# Mutations in a nanobody against a DUF5655 domain-containing protein

The target was a DUF5655 domain-containing protein from Micrococcaceae.

Target sequence: MVSVDAQQLFPGALMEIYDVLSARMSGLGSDIVEEFSRTQVSYGAARKFTWLTPISKSKALLTMDMWEEHHGSFVRDIIRFRHDKYTHQVEVRTAADIESVAALGWFEDSAAWGRKQR

Starting nanobody, numbered sequentially along the chain: EVQLVESGGGVVQPGGSLRLSCAASGFTYSIYFMYWYRQAAGIERELIATISPSGITFYVDSVKGRFTISRDNSENTMYLQMNSLRAEDTGLYYCTALGVRRLSGGRTFKYYWGQGTLVTVSS

Co-folded model of the target and the binder:
């Protein structure tokens, strides 16, 4: 098993994106667990619900599972798994993109899905 | 421990301007991101503006084009220039900062809140 730290996975321009996301996730509660893989960081409670995956030196993919479909022109894709899981994918290029999502309450919605609280 | 002190609130007529300041002090955490929130009576606080350590800004739609956030990293001070003020801008304005501290094994983040400065827009 390979350990990866935040600096290795989110270097340069990606570091501010990761730092703001991680701070927002930890602010959701003490039950939120951050976990690194070789390719991404994940956040979970009863189950994993939000991920950040580097795409390039300056872009990352933010993935959020939620109970309901949420619309916005900035949403790259929504993948529906029956009526109880909607996977939203948003390309993010700056920490401001993370703050936009936070302002919509979507991290709270994703955490509710991860806590199995409808 | 980080402490945040807002200033610059007051009473102003619609269409007027105010400039808010937020001074951060303390040596337990370094200041990373800074934010302005506001709270009108009877509603939850809302994020209105964010500024990164590198100067990247974000504004909610209701204030875009009217408010400008800025920061002086050497003084750990943030500002909010508010122009074209409207009655709905009335509220308590909070400075918020994301503090970062290096510990063995990683970095720790903590949000700090000021006590707020009151802005009243009335004729």

All structures and effects on binding described here were predicted by computer, not measured in a laboratory.

1. The first mutant combined p.Thr57Ile in CDR2 with p.Arg107Lys in CDR3. Binder Thr57 had grazed target Ala96, and binder Arg107 had formed a salt bridge with target Asp19. The mutant was predicted to bind far more tightly than the start, and both mutations were kept. Ile57 still only grazed the target, whereas Lys107 paired with target Glu34 and hydrogen-bonded to target Tyr18 and Ser22. This polar network probably contributed, although neither mutation was tested alone.

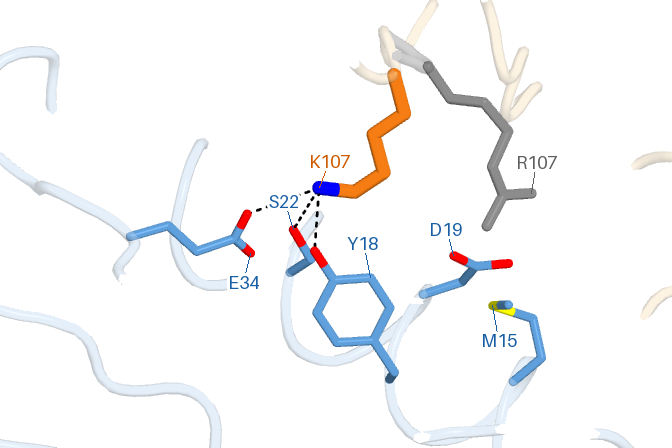
Mutation p.Arg107Lys, with the old side chain gray, the new one orange, and target residues including Tyr18, Asp19, Ser22 and Glu34 blue. The close-ups each come from a single predicted structure, whose polar contacts are dashed; the text goes by what most predictions agree on, which may be fewer bonds.

2. Mutation p.Phe33Lys replaced a CDR1 ring lying against target Glu16, Asp19 and Val20, while p.Ser52Asn replaced a CDR2 hydrogen-bond partner of target Glu16. In the model, the pair rendered the binder far less sticky than the best design so far and was discarded. No reliable binding position emerged. Losing the aromatic cover over target Val20 may have mattered, as may crowding by asparagine.

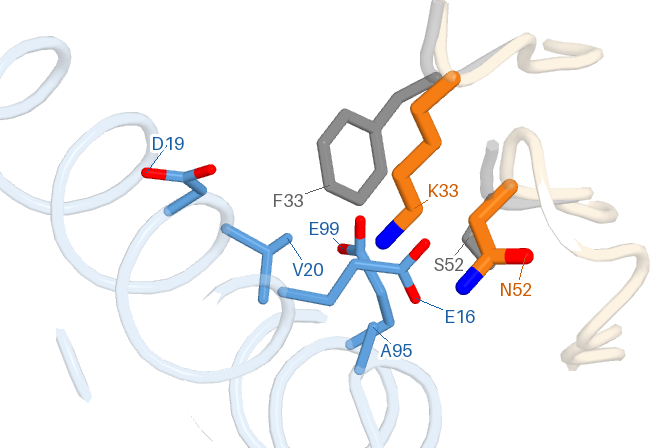
Mutations p.Phe33Lys and p.Ser52Asn, overlaid on the earlier pose near target Glu16, Asp19 and Val20.

3. Mutations p.Arg102Ser and p.Tyr111Arg both fell in CDR3. Binder Arg102 had touched target Met15 and formed a salt bridge with target Asp19; binder Tyr111 had brushed target Ala23. Relative to the best design so far, they made the predicted interaction far weaker and were dropped. The model could not place the binder with confidence. Removal of the salt bridge was one plausible cause.

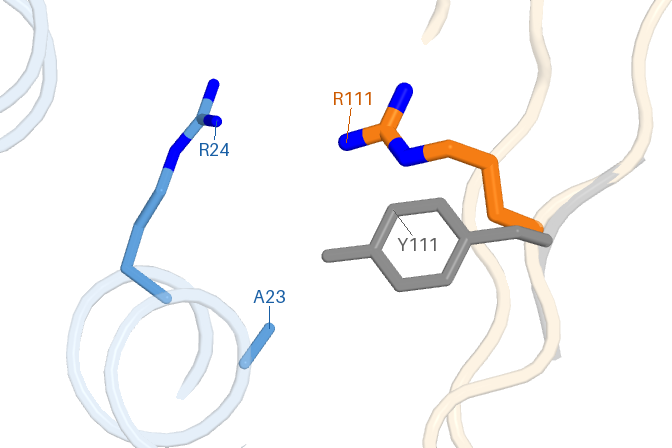
Mutation p.Tyr111Arg, overlaid on the earlier pose near target Ala23 and Arg24.

4. Mutations p.Pro53Ser and p.Tyr111Asp altered binder residues that had only skimmed target Glu16 and Ala23, respectively. This form was predicted to grip far less tightly and was set aside. Its placement was uncertain, and such light contacts did not explain the loss. Either original residue may have supported the shape of its loop.

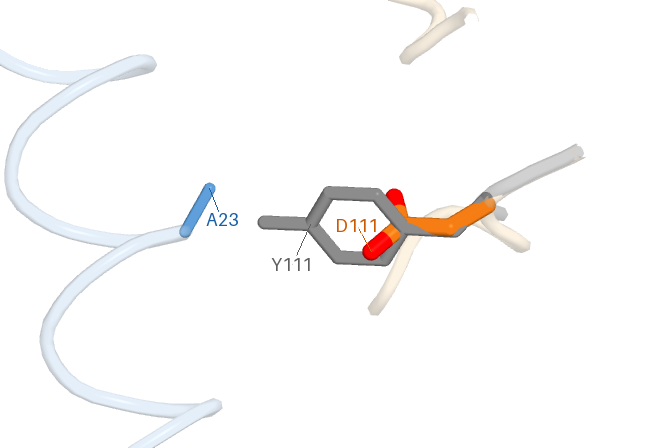
Mutation p.Tyr111Asp, overlaid on the earlier pose near target Ala23.

5. Mutation p.Ser54Thr was examined alone. In CDR2, Ser54 had held target Glu16 through both backbone and side-chain hydrogen bonds. Predicted binding was diminished, so serine stayed. Thr54 lost both bonds, and elsewhere binder Tyr37 lost its hydrogen bond to target Arg24. Threonine retains a hydroxyl, so its extra methyl group probably disturbed the local fit.

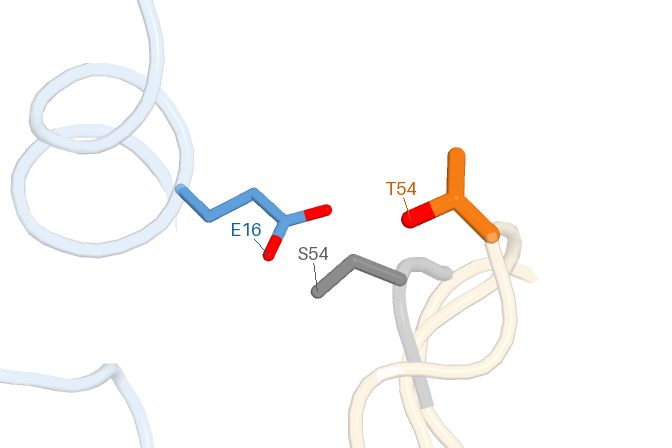
Mutation p.Ser54Thr beside target Glu16.

6. The next mutant paired p.Ser54Thr, beside target Glu16, with p.Phe58Asn. Phe58 in CDR2 had covered target Ala96, Glu99, Ser100 and Ala103. Modelled engagement with the target faded, and neither mutation was kept. The binder shifted, Thr54 again lacked its hydrogen bonds, and Asn58 reached only target Ala96. A small amide seemed a poor cover for this helix face, although p.Ser54Thr had been unfavorable by itself.

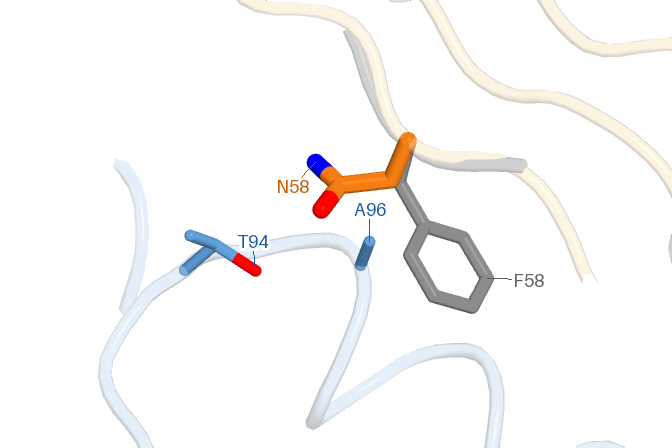
Mutation p.Phe58Asn near target Thr94 and Ala96, with the old binder overlaid on the new pose.

7. Mutation p.Ile56Val shortened a CDR2 side chain resting on target Thr94 and Ala96, and p.Leu98Asp replaced a CDR3 residue just reaching target Ala23. The mutant was predicted to bind far more loosely and was rejected. No dependable complex was obtained. Putting a charge beside nonpolar alanine seemed the likelier problem, but the two effects were not separated.

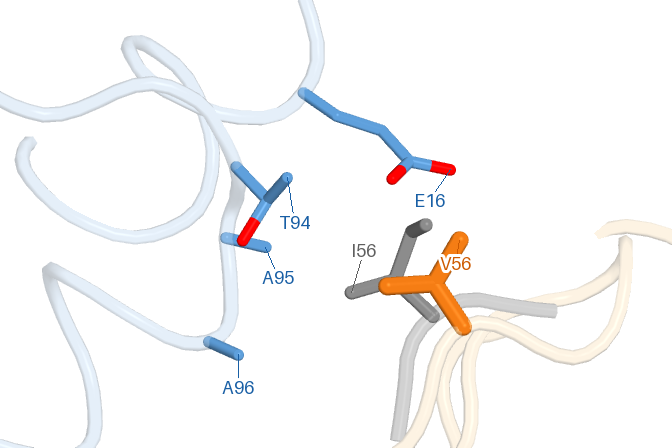
Mutation p.Ile56Val, overlaid on the earlier pose near target Thr94, Ala95 and Ala96.

8. Mutation p.Tyr35Arg changed a CDR1 residue that had both leaned on and hydrogen-bonded to target Glu99. It rendered the binder far less sticky in the prediction, so tyrosine remained. The binding position was unresolved. Although arginine could in principle pair with glutamate, this site apparently depended on the rigid ring and the placement of its hydroxyl.

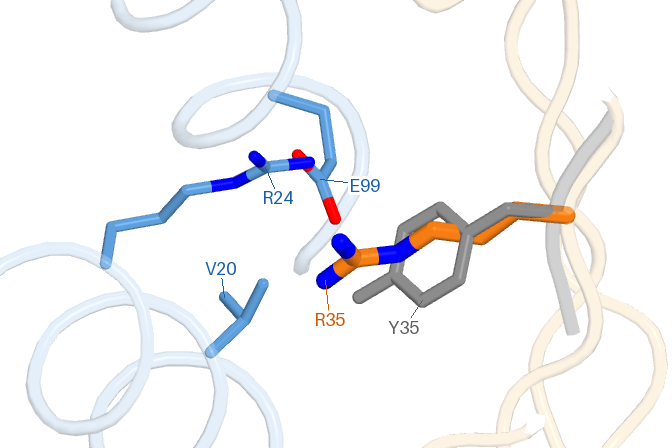
Mutation p.Tyr35Arg, overlaid on the earlier pose near target Val20, Arg24 and Glu99.

9. Mutation p.Tyr29Phe removed a hydroxyl from a CDR1 residue with no lasting target contact. Relative to the best design so far, it made the predicted interaction stronger and was carried forward. Phe29 also stayed off the target, and hydrogen bonds from binder Tyr37 to target Arg24 and binder Lys107 to target Ser22 disappeared. The contacts did not explain the gain; better packing within the nanobody was one possibility.

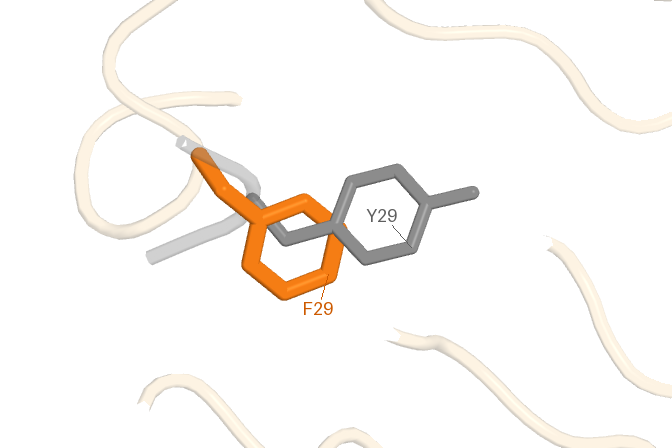
Mutation p.Tyr29Phe, with no target residue close enough to be drawn.

10. Mutation p.Phe58Leu removed the ring spanning target Ala96, Glu99, Ser100 and Ala103, while p.Lys107Thr removed the amine bonded to target Tyr18 and Glu34. This form was expected to grip far less tightly and was dropped. The model gave no trustworthy arrangement. Threonine cannot form a salt bridge and leucine offers less flat surface, so either could have contributed.

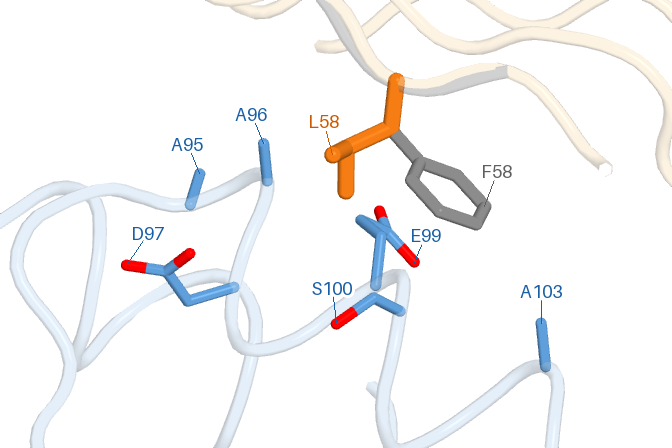
Mutation p.Phe58Leu, overlaid on the earlier pose near target Ala96, Glu99, Ser100 and Ala103.

11. Mutations p.Phe33Ile and p.Lys107Arg were examined together. The phenylalanine had contacted target Glu16, Asp19 and Val20, and the lysine target Tyr18 and Glu34. Computed binding was greatly diminished, and both were discarded. New contacts could not be assigned reliably. Branched isoleucine may have substituted poorly for a flat ring, adding to any cost of the arginine.

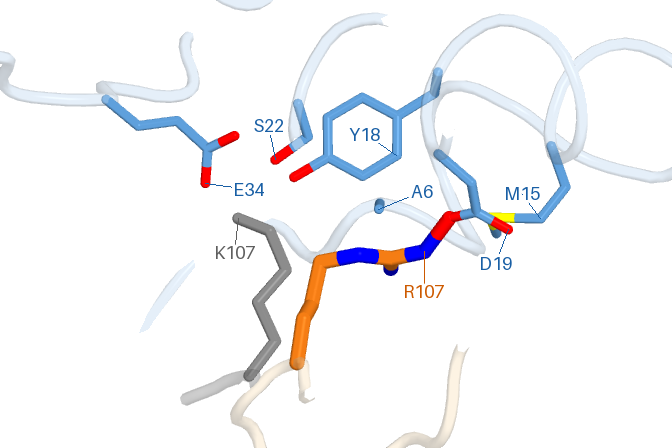
Mutation p.Lys107Arg among target Tyr18, Asp19, Ser22 and Glu34.

12. Mutation p.Lys107Arg was then paired with p.Ser52Thr. Binder Lys107 had bonded to target Tyr18 and Glu34, and binder Ser52 to target Glu16. Predicted engagement faded, and the pair was not retained. Thr52 preserved the hydrogen bond, but Arg107 turned from target Glu34 to Asp19, and binder Arg102 lost its hold on target Met15 and Asp19. The two arginines seemed to compete for one carboxylate, though an effect of threonine could not be excluded.

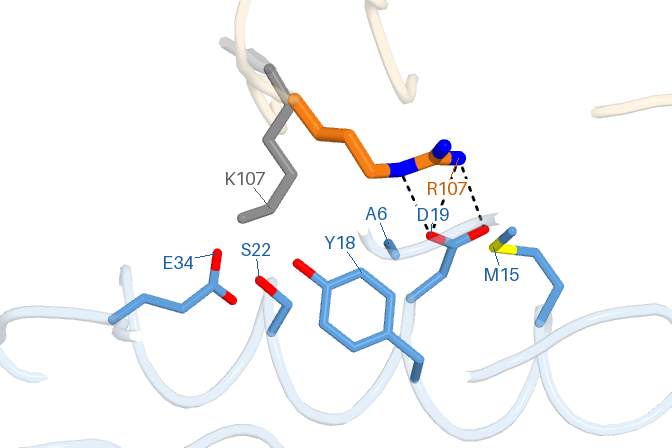
Mutation p.Lys107Arg near target Met15, Tyr18, Asp19 and Glu34.

13. Mutation p.Arg102Leu put a nonpolar side chain where arginine had touched target Met15 and paired with target Asp19. The mutant was predicted to bind more loosely and was set aside. Leu102 made no persistent target contact, and binder Tyr111 lost a hydrogen bond to the backbone of target Ala23. Binder Arg101 took over the contacts with target Met15 and Asp19, suggesting a loop rearrangement that only partly compensated.

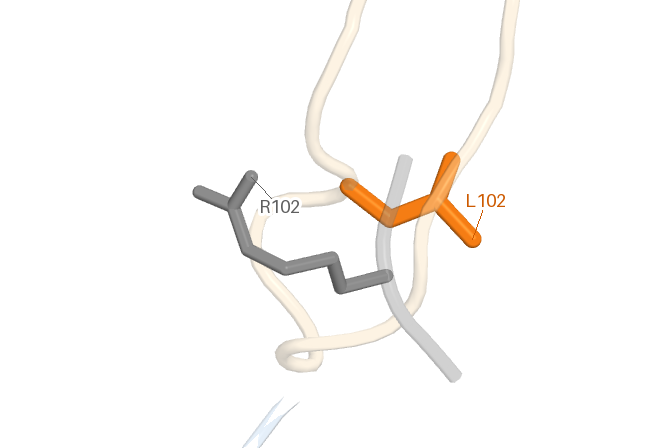
Mutation p.Arg102Leu, with the old binder overlaid on the new pose and no target residue near enough to draw.

14. Mutation p.Arg102Phe, at the contact with target Met15 and Asp19, accompanied p.Phe109Leu. Phe109 in CDR3 had lain across target Ser22, Ala23 and Ser26. Together they rendered the modelled binder far less sticky and were rejected. No convincing placement was found. The loss of a polar partner for target Asp19, reduced coverage of the helix, or both could have been responsible.

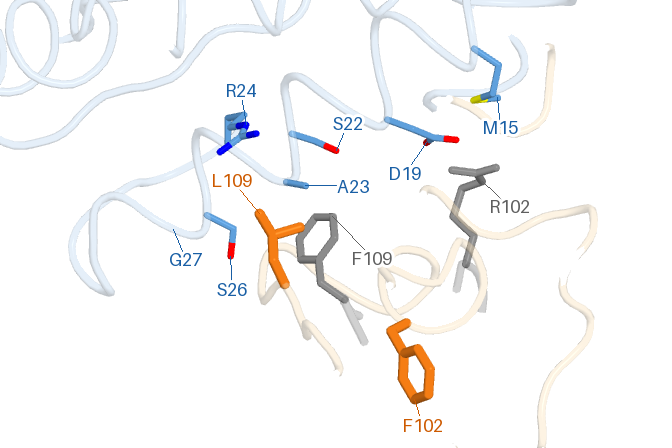
Mutations p.Phe109Leu and p.Arg102Phe, overlaid on the earlier pose near target Met15, Asp19, Ser22, Ala23 and Ser26.

15. Mutation p.Leu98Pro changed a residue near the start of CDR3 that had rested against target Ala23. Relative to the best design so far, it made the predicted interaction far weaker, so leucine stayed. The complex was poorly defined. Proline restricts the backbone and lacks an amide hydrogen, so it probably distorted the loop besides removing a nonpolar contact.

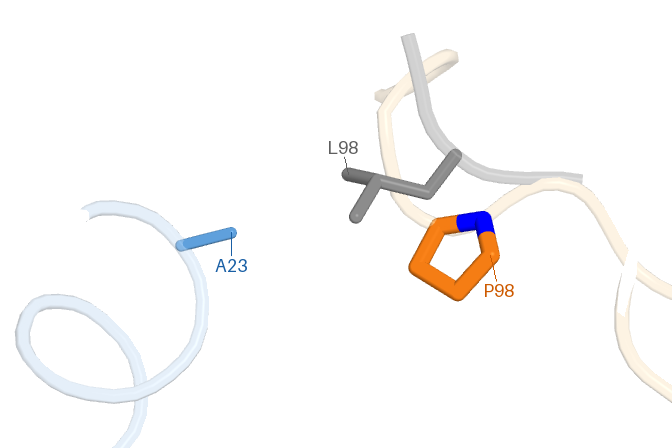
Mutation p.Leu98Pro, overlaid on the earlier pose near target Ala23.

16. Mutations p.Arg102Gln and p.Tyr111Arg replaced the arginine contacting target Met15 and Asp19 and the tyrosine hydrogen-bonded to the backbone of target Ala23. This form was predicted to grip far less tightly and was dropped. Its contacts were too uncertain to interpret. Every mutant with a charge at binder position 111 had fared badly, hinting at a preference for tyrosine, but each had carried a second mutation.

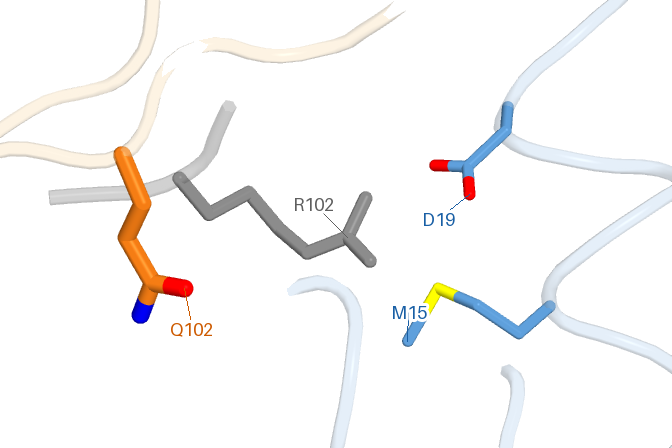
Mutation p.Arg102Gln, overlaid on the earlier pose near target Met15 and Asp19.

17. Mutations p.Ile56His and p.Arg102Tyr were examined together. The isoleucine had touched target Thr94 and Ala96, and the arginine target Met15 and Asp19. Predicted binding was enhanced, and both were kept. His56 retained only target Thr94, whereas Tyr102 nestled against target Met1, Val2, Ser3, Met15 and Asp19 and hydrogen-bonded to that aspartate. Tyrosine probably offered broad packing plus a polar bond unavailable to leucine or phenylalanine, although its contribution was not isolated.

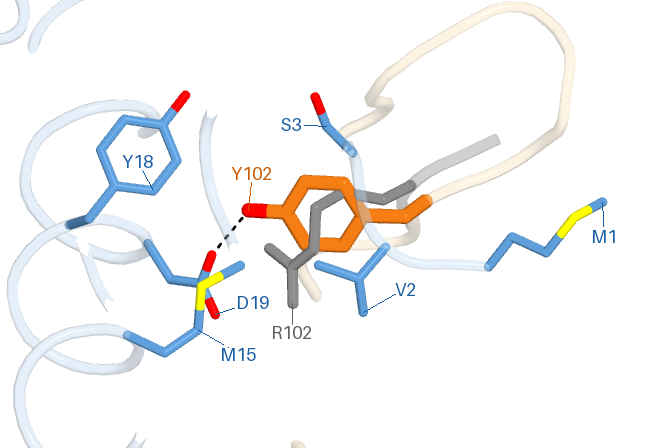
Mutation p.Arg102Tyr among target Met1, Val2, Ser3, Met15 and Asp19.

The best design overall carried p.Tyr29Phe, p.Ile56His, p.Thr57Ile, p.Arg102Tyr and p.Arg107Lys, and was predicted to bind far more tightly than the start.

Final sequence: EVQLVESGGGVVQPGGSLRLSCAASGFTFSIYFMYWYRQAAGIERELIATISPSGHIFYVDSVKGRFTISRDNSENTMYLQMNSLRAEDTGLYYCTALGVRYLSGGKTFKYYWGQGTLVTVSS

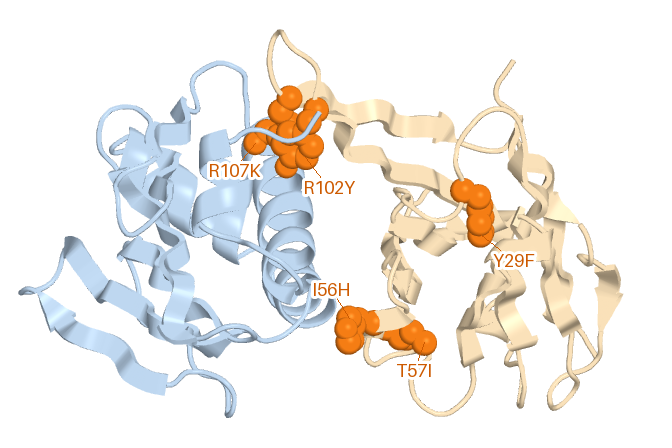
The final complex, with the target pale blue, the binder pale orange, and side chains that differ from the start as orange spheres.

The predictions favored a binder that covered the target's helices with aromatic and nonpolar side chains: Phe33 over target Val20, Phe58 over target Ala96 and Ala103, and Leu98 and Phe109 around target Ala23. They also favored closely fitted polar partners for the target's acidic residues: Ser52 and Ser54 for target Glu16, Tyr35 for target Glu99, Tyr102 for target Asp19, and Lys107 for target Glu34. Away from the interface, phenylalanine was preferred to tyrosine at binder position 29.

Single mutations argued against arginine at binder position 35, threonine at 54, proline at 98 and leucine at 102. Paired mutations argued, less directly, against removing the rings at 33, 58 and 109, placing a charge at 98 or 111, and using arginine at 107. Despite the acidic binding site, side-chain shape and hydrogen-bond geometry appeared to matter more than added positive charge.